# Side-chain choices for an antibody against a ferredoxin-type protein

The target was a 4Fe-4S ferredoxin-type domain-containing protein from Flavobacteriales.

Target sequence: MFIISFQRKKCIGCNYCIESSPLHFKMSKTDGKSFLLNSIKKKNFYILKTNNYFTYLKCKIASTICPVNIIKLFYINCFIKN

Starting antibody Fv, numbered sequentially along each chain: VH: QVQLVQSGAEVKKPGSSVKVSCKASGGTLDFVRLSWVRQAPGQGLEYLGYIFPLTLITNYNEKFKGRVTITADKSTSTAYMELSSLRSEDTAVYYCARQGPPPLYGKTGEFVWGQGTMVTVSS VL: DVVMTQSPLSLPVTLGQPASISCRSSQSVQVSPDRINLNWFQQRPGQSPRRLIYKASNRDSGVPDRFSGSGSGTDFTLKISRVEAEDVGVYYCMQDRKKPHTFGQGTKLEIK

A model of the two together, with the target as the first chain:
């Protein structure tokens, strides 16, 4: 399972994440900052949990290009469940 | 060291099209915007649009909508600007320019301009 | 479109003296409290432009510290503390908040 974390409060509104990963990041017209689609807010972060590897790869591009390094990716190993 | 090298000068007749190339050397077009800007003789700078070569997402100045097309070929690290239905008013030097994303508290991405391509439109 | 208006359009300056160029935008180019989408470019005679200032006040790499930028919202200033002969050229402000990105008319700096 992949986790994408986005600390939106620190976004500078450069739009590079939107241009690099347009399926997952969109500009807010209210404040000019980016937001991560299909995420849920937990305290100061917007969190997207997914098993979709292509979603992970696209968000990794946005994480790499972000000049303030506020898009983080985590991989959680799933153990076998009964 | 990143350099942008543009194609050579062109002389065109009204109503025709021109396609200017911009090749990056010493670096990649990944993670950058590549913009096109023109300058008529003795005049200021005018923005045409940009492409983000990684995704091929473009943005055009509406003044040129329908006449300008910006493309990129990642395998050759080359971007192109095509302007159609040329008029004498399109006579200008055409520049490409590239910029990486700026960091908040550090160095900005390198900002590099090509040498320019003179396009002359005359009958 | 966001109209960028520079003043003056022609700026004769004595060597070693300060110079100041104003740029005004028809709409705010400030995206958020910590982001201002305003750039300054220098074009020396016969050369391609180069960026001097980004985000209104940050000097680009290799730009001498005699160049400084200031301002917010719609009003911006480029200053040269002591003009040198190599500073001759045309200076442009540019906004990249709203599409299309737009330039000011340019300010031609000359030595008296």
């Amino acid at each position: 399972m992949f986790i994408i974390s986005f600390q939106r409060k620190k976004c500078i509104g450069c739009n590079y994440c939107i241009e690099s990963s347009p399926l997952h990041f969109k500009m807010s017209k209210t404040d000019g900052k980016s937001f991560l689609l299909n995420s849920i807010k937990k305290k100061n972060f917007y969190i997207l949990k997914t098993n979709n590897y292509f979603t992970y790869l696209k968000c990794k591009i946005a994480s790499t290009i972000c000049p303030v390094n506020i898009i983080k990716l985590f991989y959680i190993n799933c153990f076998i469940k009964n | 060291q990143v350099q942008l090298v543009q194609s050579g000068a062109e002389v065109k007749k009204p109503g025709s099209s021109v396609k200017v190339s911009c090749k990056a050397s010493g670096g990649t077009l990944d993670f950058v915007r590549l913009s096109w800007v023109r300058q008529a003789p003795g005049q200021g700078l005018e923005y045409l649009g940009y492409i983000f070569p990684l995704t091929l997402i473009t943005n055009y100045n509406e003044k040129f909508k329908g006449r300008v097309t910006i493309t990129a070929d990642k395998s050759t690290s080359t971007a192109y600007m095509e302007l159609s239905s040329l008029r004498s008013e399109d006579t200008a030097v055409y520049y490409c320019a590239r910029q990486g994303p700026p960091p908040l508290y550090g160095k900005t991405g390198e900002f590099v301009w090509g040498q320019g391509t003179m396009v002359t439109v005359s009958s | 479109d966001v109209v960028m208006t520079q003043s003056p359009l022609s700026l004769p300056v004595t060597l070693g003296q300060p110079a100041s160029i104003s740029c005004r935008s028809s709409q705010s180019v400030q995206v958020s409290p910590d982001r201002i989408n305003l750039n300054w470019f220098q074009q020396r005679p016969g050369q391609s432009p180069r960026r001097l200032i980004y985000k209104a006040s940050n000097r680009d790499s290799g730009v001498p510290d005699r160049f400084s930028g200031s301002g917010s919202g719609t009003d911006f200033t480029l200053k040269i503390s002591r003009v040198e002969a190599e500073d001759v050229g045309v200076y442009y402000c540019m906004q990249d908040r709203k599409k299309p990105h737009t330039f000011g008319q340019g300010t031609k700096l000359e030595i008296k």

All structures and binding effects here were computed, not measured, so read them as predictions.

## 1. Heavy-chain T55R

Heavy-chain T55R, in CDR-H2, was predicted to destabilize the complex relative to the starting design. The threonine had hydrogen-bonded to the backbone of target Glu19 and rested against target Ser20. Arginine was probably too long for that close approach to a helix, though the candidate could not be placed reliably.

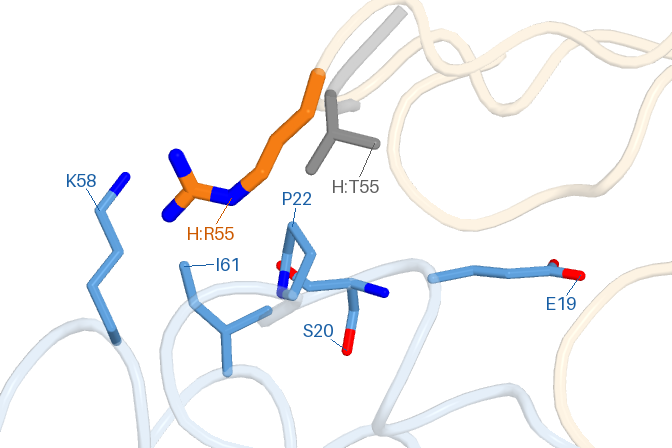
Heavy-chain T55R overlaid on the earlier pose near target Glu19 and Ser20, with the old side chain gray, the new one orange and target residues blue. Throughout, dashed lines are the polar contacts of just the one model drawn; only those that persist from model to model count as bonds in the text.

## 2. Heavy-chain R33N

Predicted affinity fell with heavy-chain R33N, in CDR-H1. The arginine had formed a salt bridge with target Glu19, hydrogen-bonded to the backbone of target Cys14 and lain against target Tyr16. The new binding geometry was uncertain, but a short, neutral asparagine presumably could not cover all those roles.

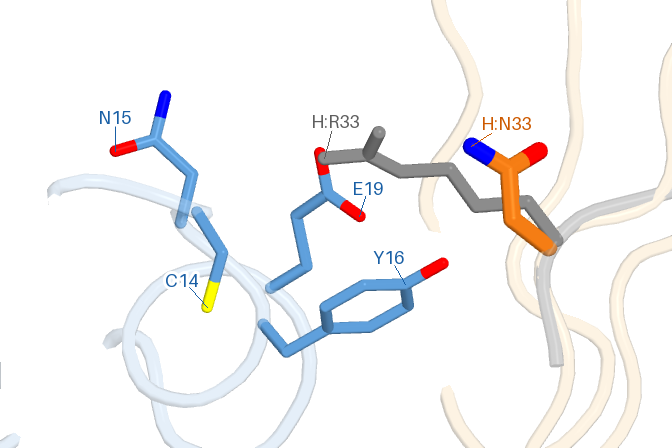
Heavy-chain R33N overlaid on the earlier pose, with target Cys14, Tyr16 and Glu19.

## 3. Heavy-chain R33F

The candidate carrying heavy-chain R33F came out behind in the prediction. No dependable arrangement emerged. Phenylalanine could in principle pack against target Tyr16, but it offered neither arginine's charge nor its hydrogen-bond donors.

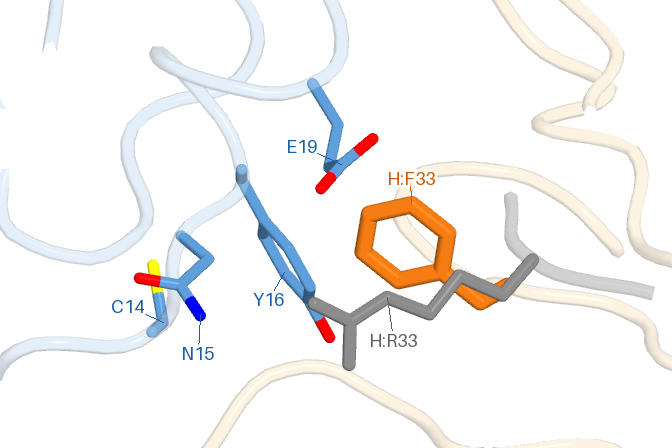
Heavy-chain R33F beside target Cys14, Tyr16 and Glu19.

## 4. Heavy-chain R33Y

With heavy-chain R33Y, predicted binding was weaker. Its contacts remained unresolved, but a ring bearing a hydroxyl apparently could not replace arginine either. Together, the replacements suggested that positive charge and reach mattered beside target Glu19.

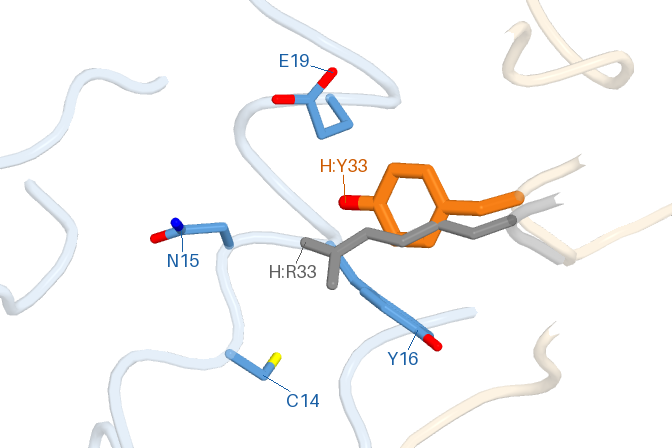
Heavy-chain R33Y beside target Cys14, Tyr16 and Glu19.

## 5. Light-chain R35L

Light-chain R35L, in CDR-L1, was predicted to stabilize the complex. Arginine had touched target Gly13 and hydrogen-bonded to its backbone, whereas leucine settled against target Ile12. This arginine had no salt bridge to lose, and a nonpolar partner plausibly suited the target loop better. This candidate became the working design.

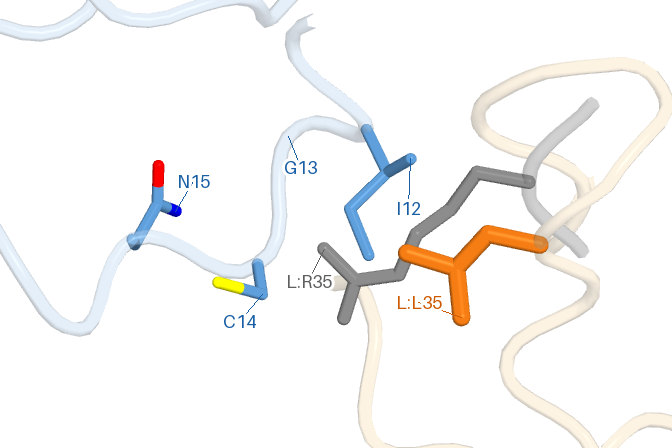
Light-chain R35L with target Ile12 and Gly13.

## 6. Heavy-chain T55S

Predicted affinity fell sharply when heavy-chain T55S was added to the working design. Serine kept a hydroxyl that might have reached the backbone of target Glu19, yet no trustworthy pose resulted. Threonine's methyl group may have supported packing against target Ser20 while orienting the hydrogen bond.

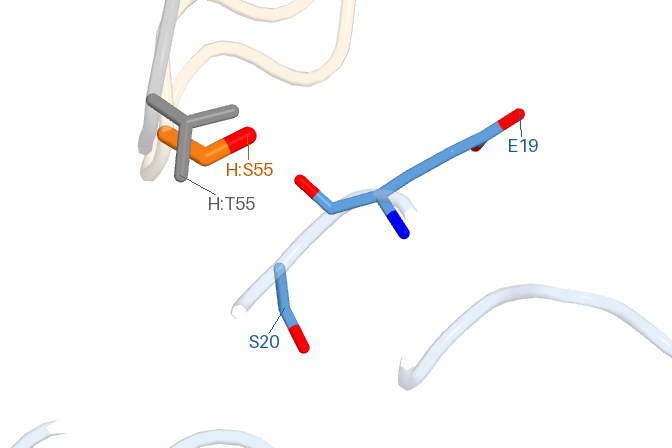
Heavy-chain T55S superimposed on the earlier pose, near target Glu19 and Ser20.

## 7. Heavy-chain P102F

Heavy-chain P102F, in CDR-H3, came out far behind in the prediction. Proline had only grazed target Tyr16 and Pro67, so lost contacts hardly explained the drop, and the candidate's placement was unclear. Proline's constrained backbone may have shaped the loop, or phenylalanine may have lacked room.

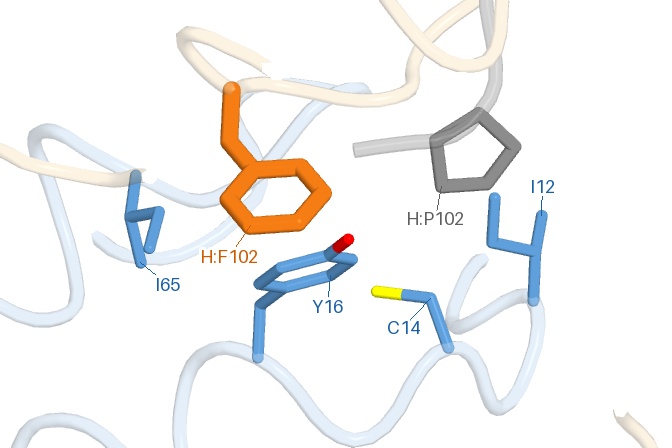
Heavy-chain P102F overlaid on the earlier pose, among target Ile12, Cys14, Tyr16 and Ile65.

## 8. Heavy-chain F31V

The CDR-H1 edit heavy-chain F31V weakened predicted binding. In the working design, phenylalanine had leaned on Ile61 in a target helix. Valine's contacts could not be assigned, but its short, beta-branched side chain may have fitted this site poorly.

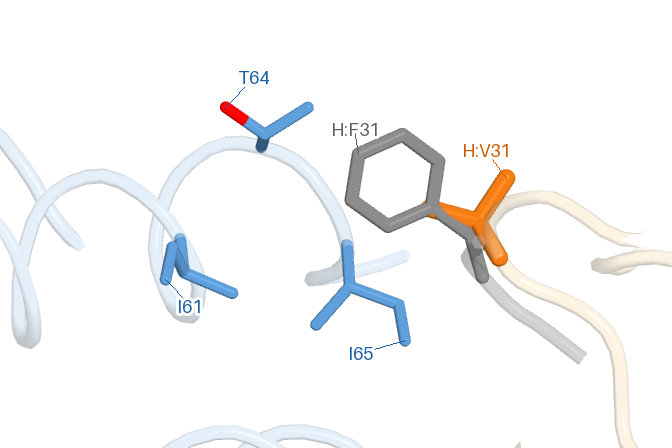
Heavy-chain F31V superimposed on the earlier pose, near target Ile61, Thr64 and Ile65.

## 9. Heavy-chain F31L

Predicted affinity rose with heavy-chain F31L. Packing shifted from target Ile61 to Ile65, one helical turn along, while the backbone of heavy-chain Gly100 lost a hydrogen bond to target Tyr16. Leucine, longer than valine and less bulky than phenylalanine, perhaps fitted well enough to offset that loss. The edit was carried forward.

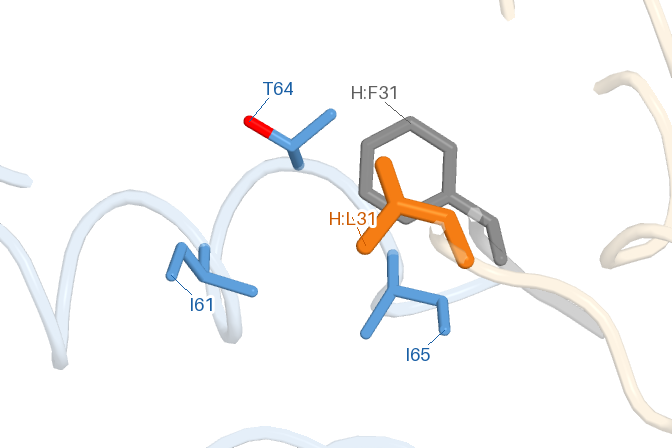
Heavy-chain F31L with target Ile61, Thr64 and Ile65.

## 10. Heavy-chain Y50L

Heavy-chain Y50L, in CDR-H2, was predicted to destabilize the complex severely. Tyrosine had both pressed against target Glu19 and hydrogen-bonded to it. Leucine had no side-chain donor for that acidic residue, a likely cost, although the modelled complex was too uncertain to confirm it.

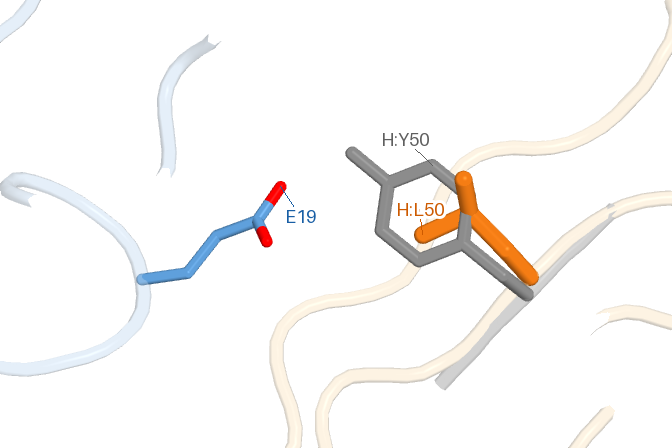
Heavy-chain Y50L overlaid on the earlier pose, beside target Glu19.

## 11. Light-chain N37F

Light-chain N37F, in CDR-L1, came out ahead in the prediction. Asparagine had made no consistent contact, while phenylalanine reached target Ile12 and Pro67. Light-chain Leu35 also gained contact with target Pro67, though heavy-chain Leu31 lost its packing against target Ile65. The ring probably helped by covering a nonpolar patch spanning two target loops. The edit joined the working design.

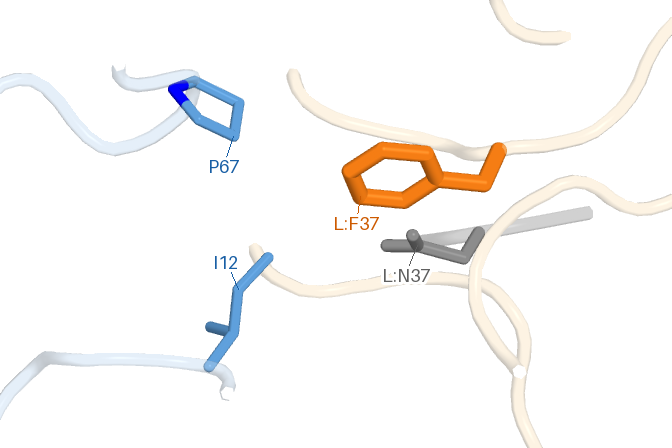
Light-chain N37F with target Ile12 and Pro67.

## 12. Light-chain L35F

Light-chain L35F left predicted binding essentially unchanged. Leucine had contacted target Pro67, and phenylalanine added target Ile12, but heavy-chain Arg33 lost a hydrogen bond to target Tyr16. The gain and loss may have cancelled. The working design kept leucine.

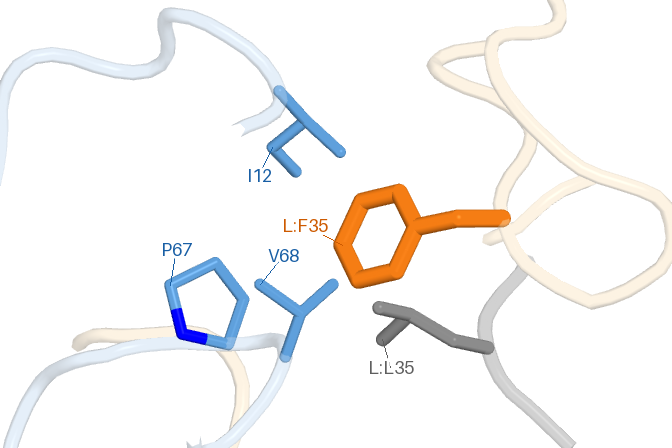
Light-chain L35F near target Ile12, Pro67 and Val68.

## 13. Heavy-chain Y50N

Predicted binding was much weaker with heavy-chain Y50N. The candidate found no convincing orientation. Asparagine could donate hydrogen bonds, but probably fell short of target Glu19. Taken with the leucine result, this suggested that tyrosine served by holding a donor at the end of a long, rigid packing surface.

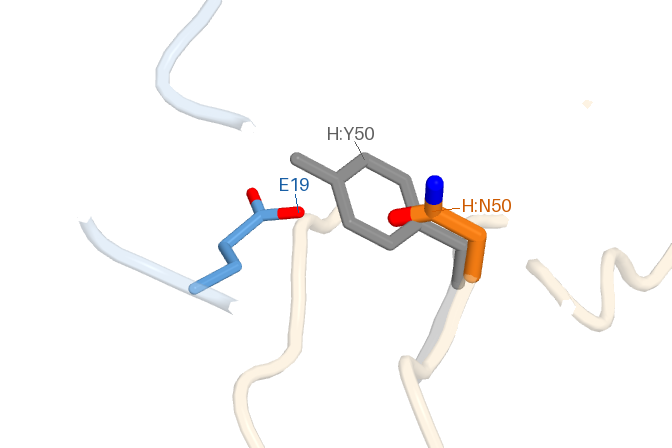
Heavy-chain Y50N superimposed on the earlier pose, beside target Glu19.

## 14. Light-chain V31L

Light-chain V31L, in CDR-L1, lowered predicted affinity. Both valine and leucine sat against target Ile12, so the contacts did not explain the difference. Compact valine may simply have suited the antibody loop better.

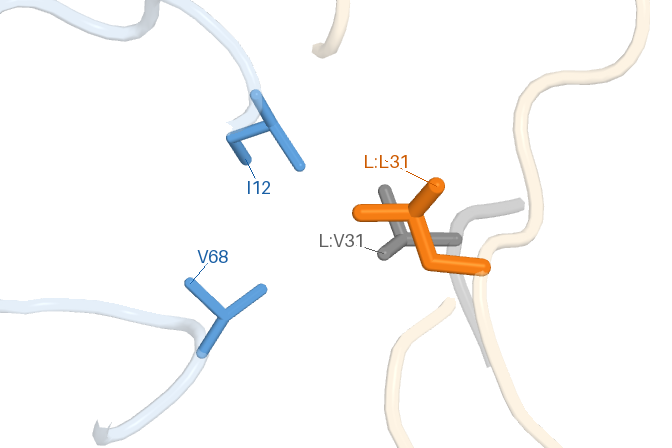
Light-chain V31L with target Ile12 and Val68.

## 15. Heavy-chain P101L

Heavy-chain P101L, in CDR-H3, came out behind the working design in the prediction. Like proline, leucine met target Tyr16 and Ile65. Contact with target Pro67 passed from heavy-chain Pro103 to heavy-chain Leu104, and heavy-chain Thr55 gained packing against target Glu19. That reshuffling hinted that proline had held the loop in a more favorable shape.

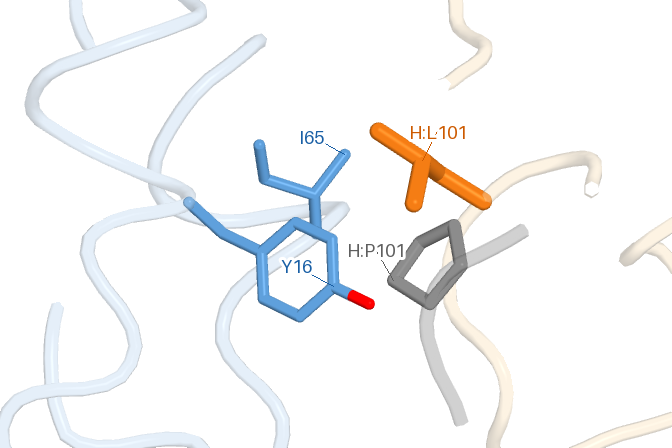
Heavy-chain P101L with target Tyr16 and Ile65.

## The resulting design

The best design combined light-chain R35L, heavy-chain F31L and light-chain N37F. Its predicted binding was far stronger than the starting design's, and its interface was modelled with moderate confidence.

Final sequence: VH: QVQLVQSGAEVKKPGSSVKVSCKASGGTLDLVRLSWVRQAPGQGLEYLGYIFPLTLITNYNEKFKGRVTITADKSTSTAYMELSSLRSEDTAVYYCARQGPPPLYGKTGEFVWGQGTMVTVSS VL: DVVMTQSPLSLPVTLGQPASISCRSSQSVQVSPDLIFLNWFQQRPGQSPRRLIYKASNRDSGVPDRFSGSGSGTDFTLKISRVEAEDVGVYYCMQDRKKPHTFGQGTKLEIK

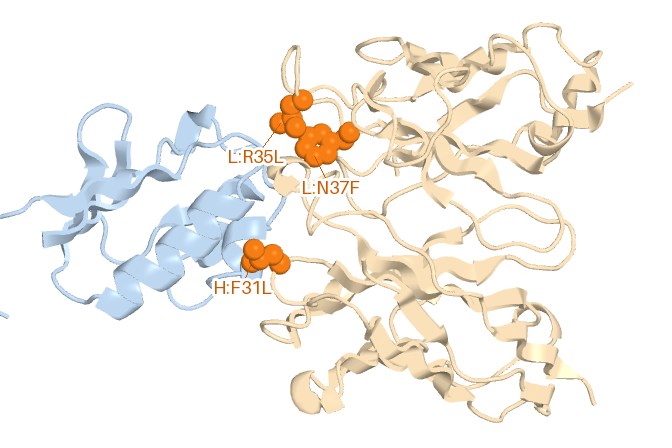
The whole final complex, with the target pale blue, the antibody pale orange and the side chains that differ from the start as orange spheres.

## What this target wants from a binder

Around target Glu19, the predictions favored precise polar partners: heavy-chain Arg33 for the salt bridge, heavy-chain Tyr50 for a far-reaching hydroxyl, and heavy-chain Thr55 for a close hydrogen bond to the target backbone. Heavy-chain Phe52 and Ile57 packed alongside, and light-chain Lys99 hydrogen-bonded to the backbone of target Cys14, though these three were never varied.

At target Ile12 and Pro67, they favored hydrophobic light-chain residues: compact Val31, leucine or phenylalanine at 35, and aromatic Phe37. Along target Tyr16, Ile65 and Pro67, they favored keeping the rigid heavy-chain Pro101 and Pro102. Leucine was preferred at heavy-chain position 31, although its direct contact did not persist in the final model.

The predictions argued against replacing the polar partners of target Glu19, even conservatively, against swapping those prolines for larger side chains, and against assuming that more hydrophobic bulk would improve a position that already made contact.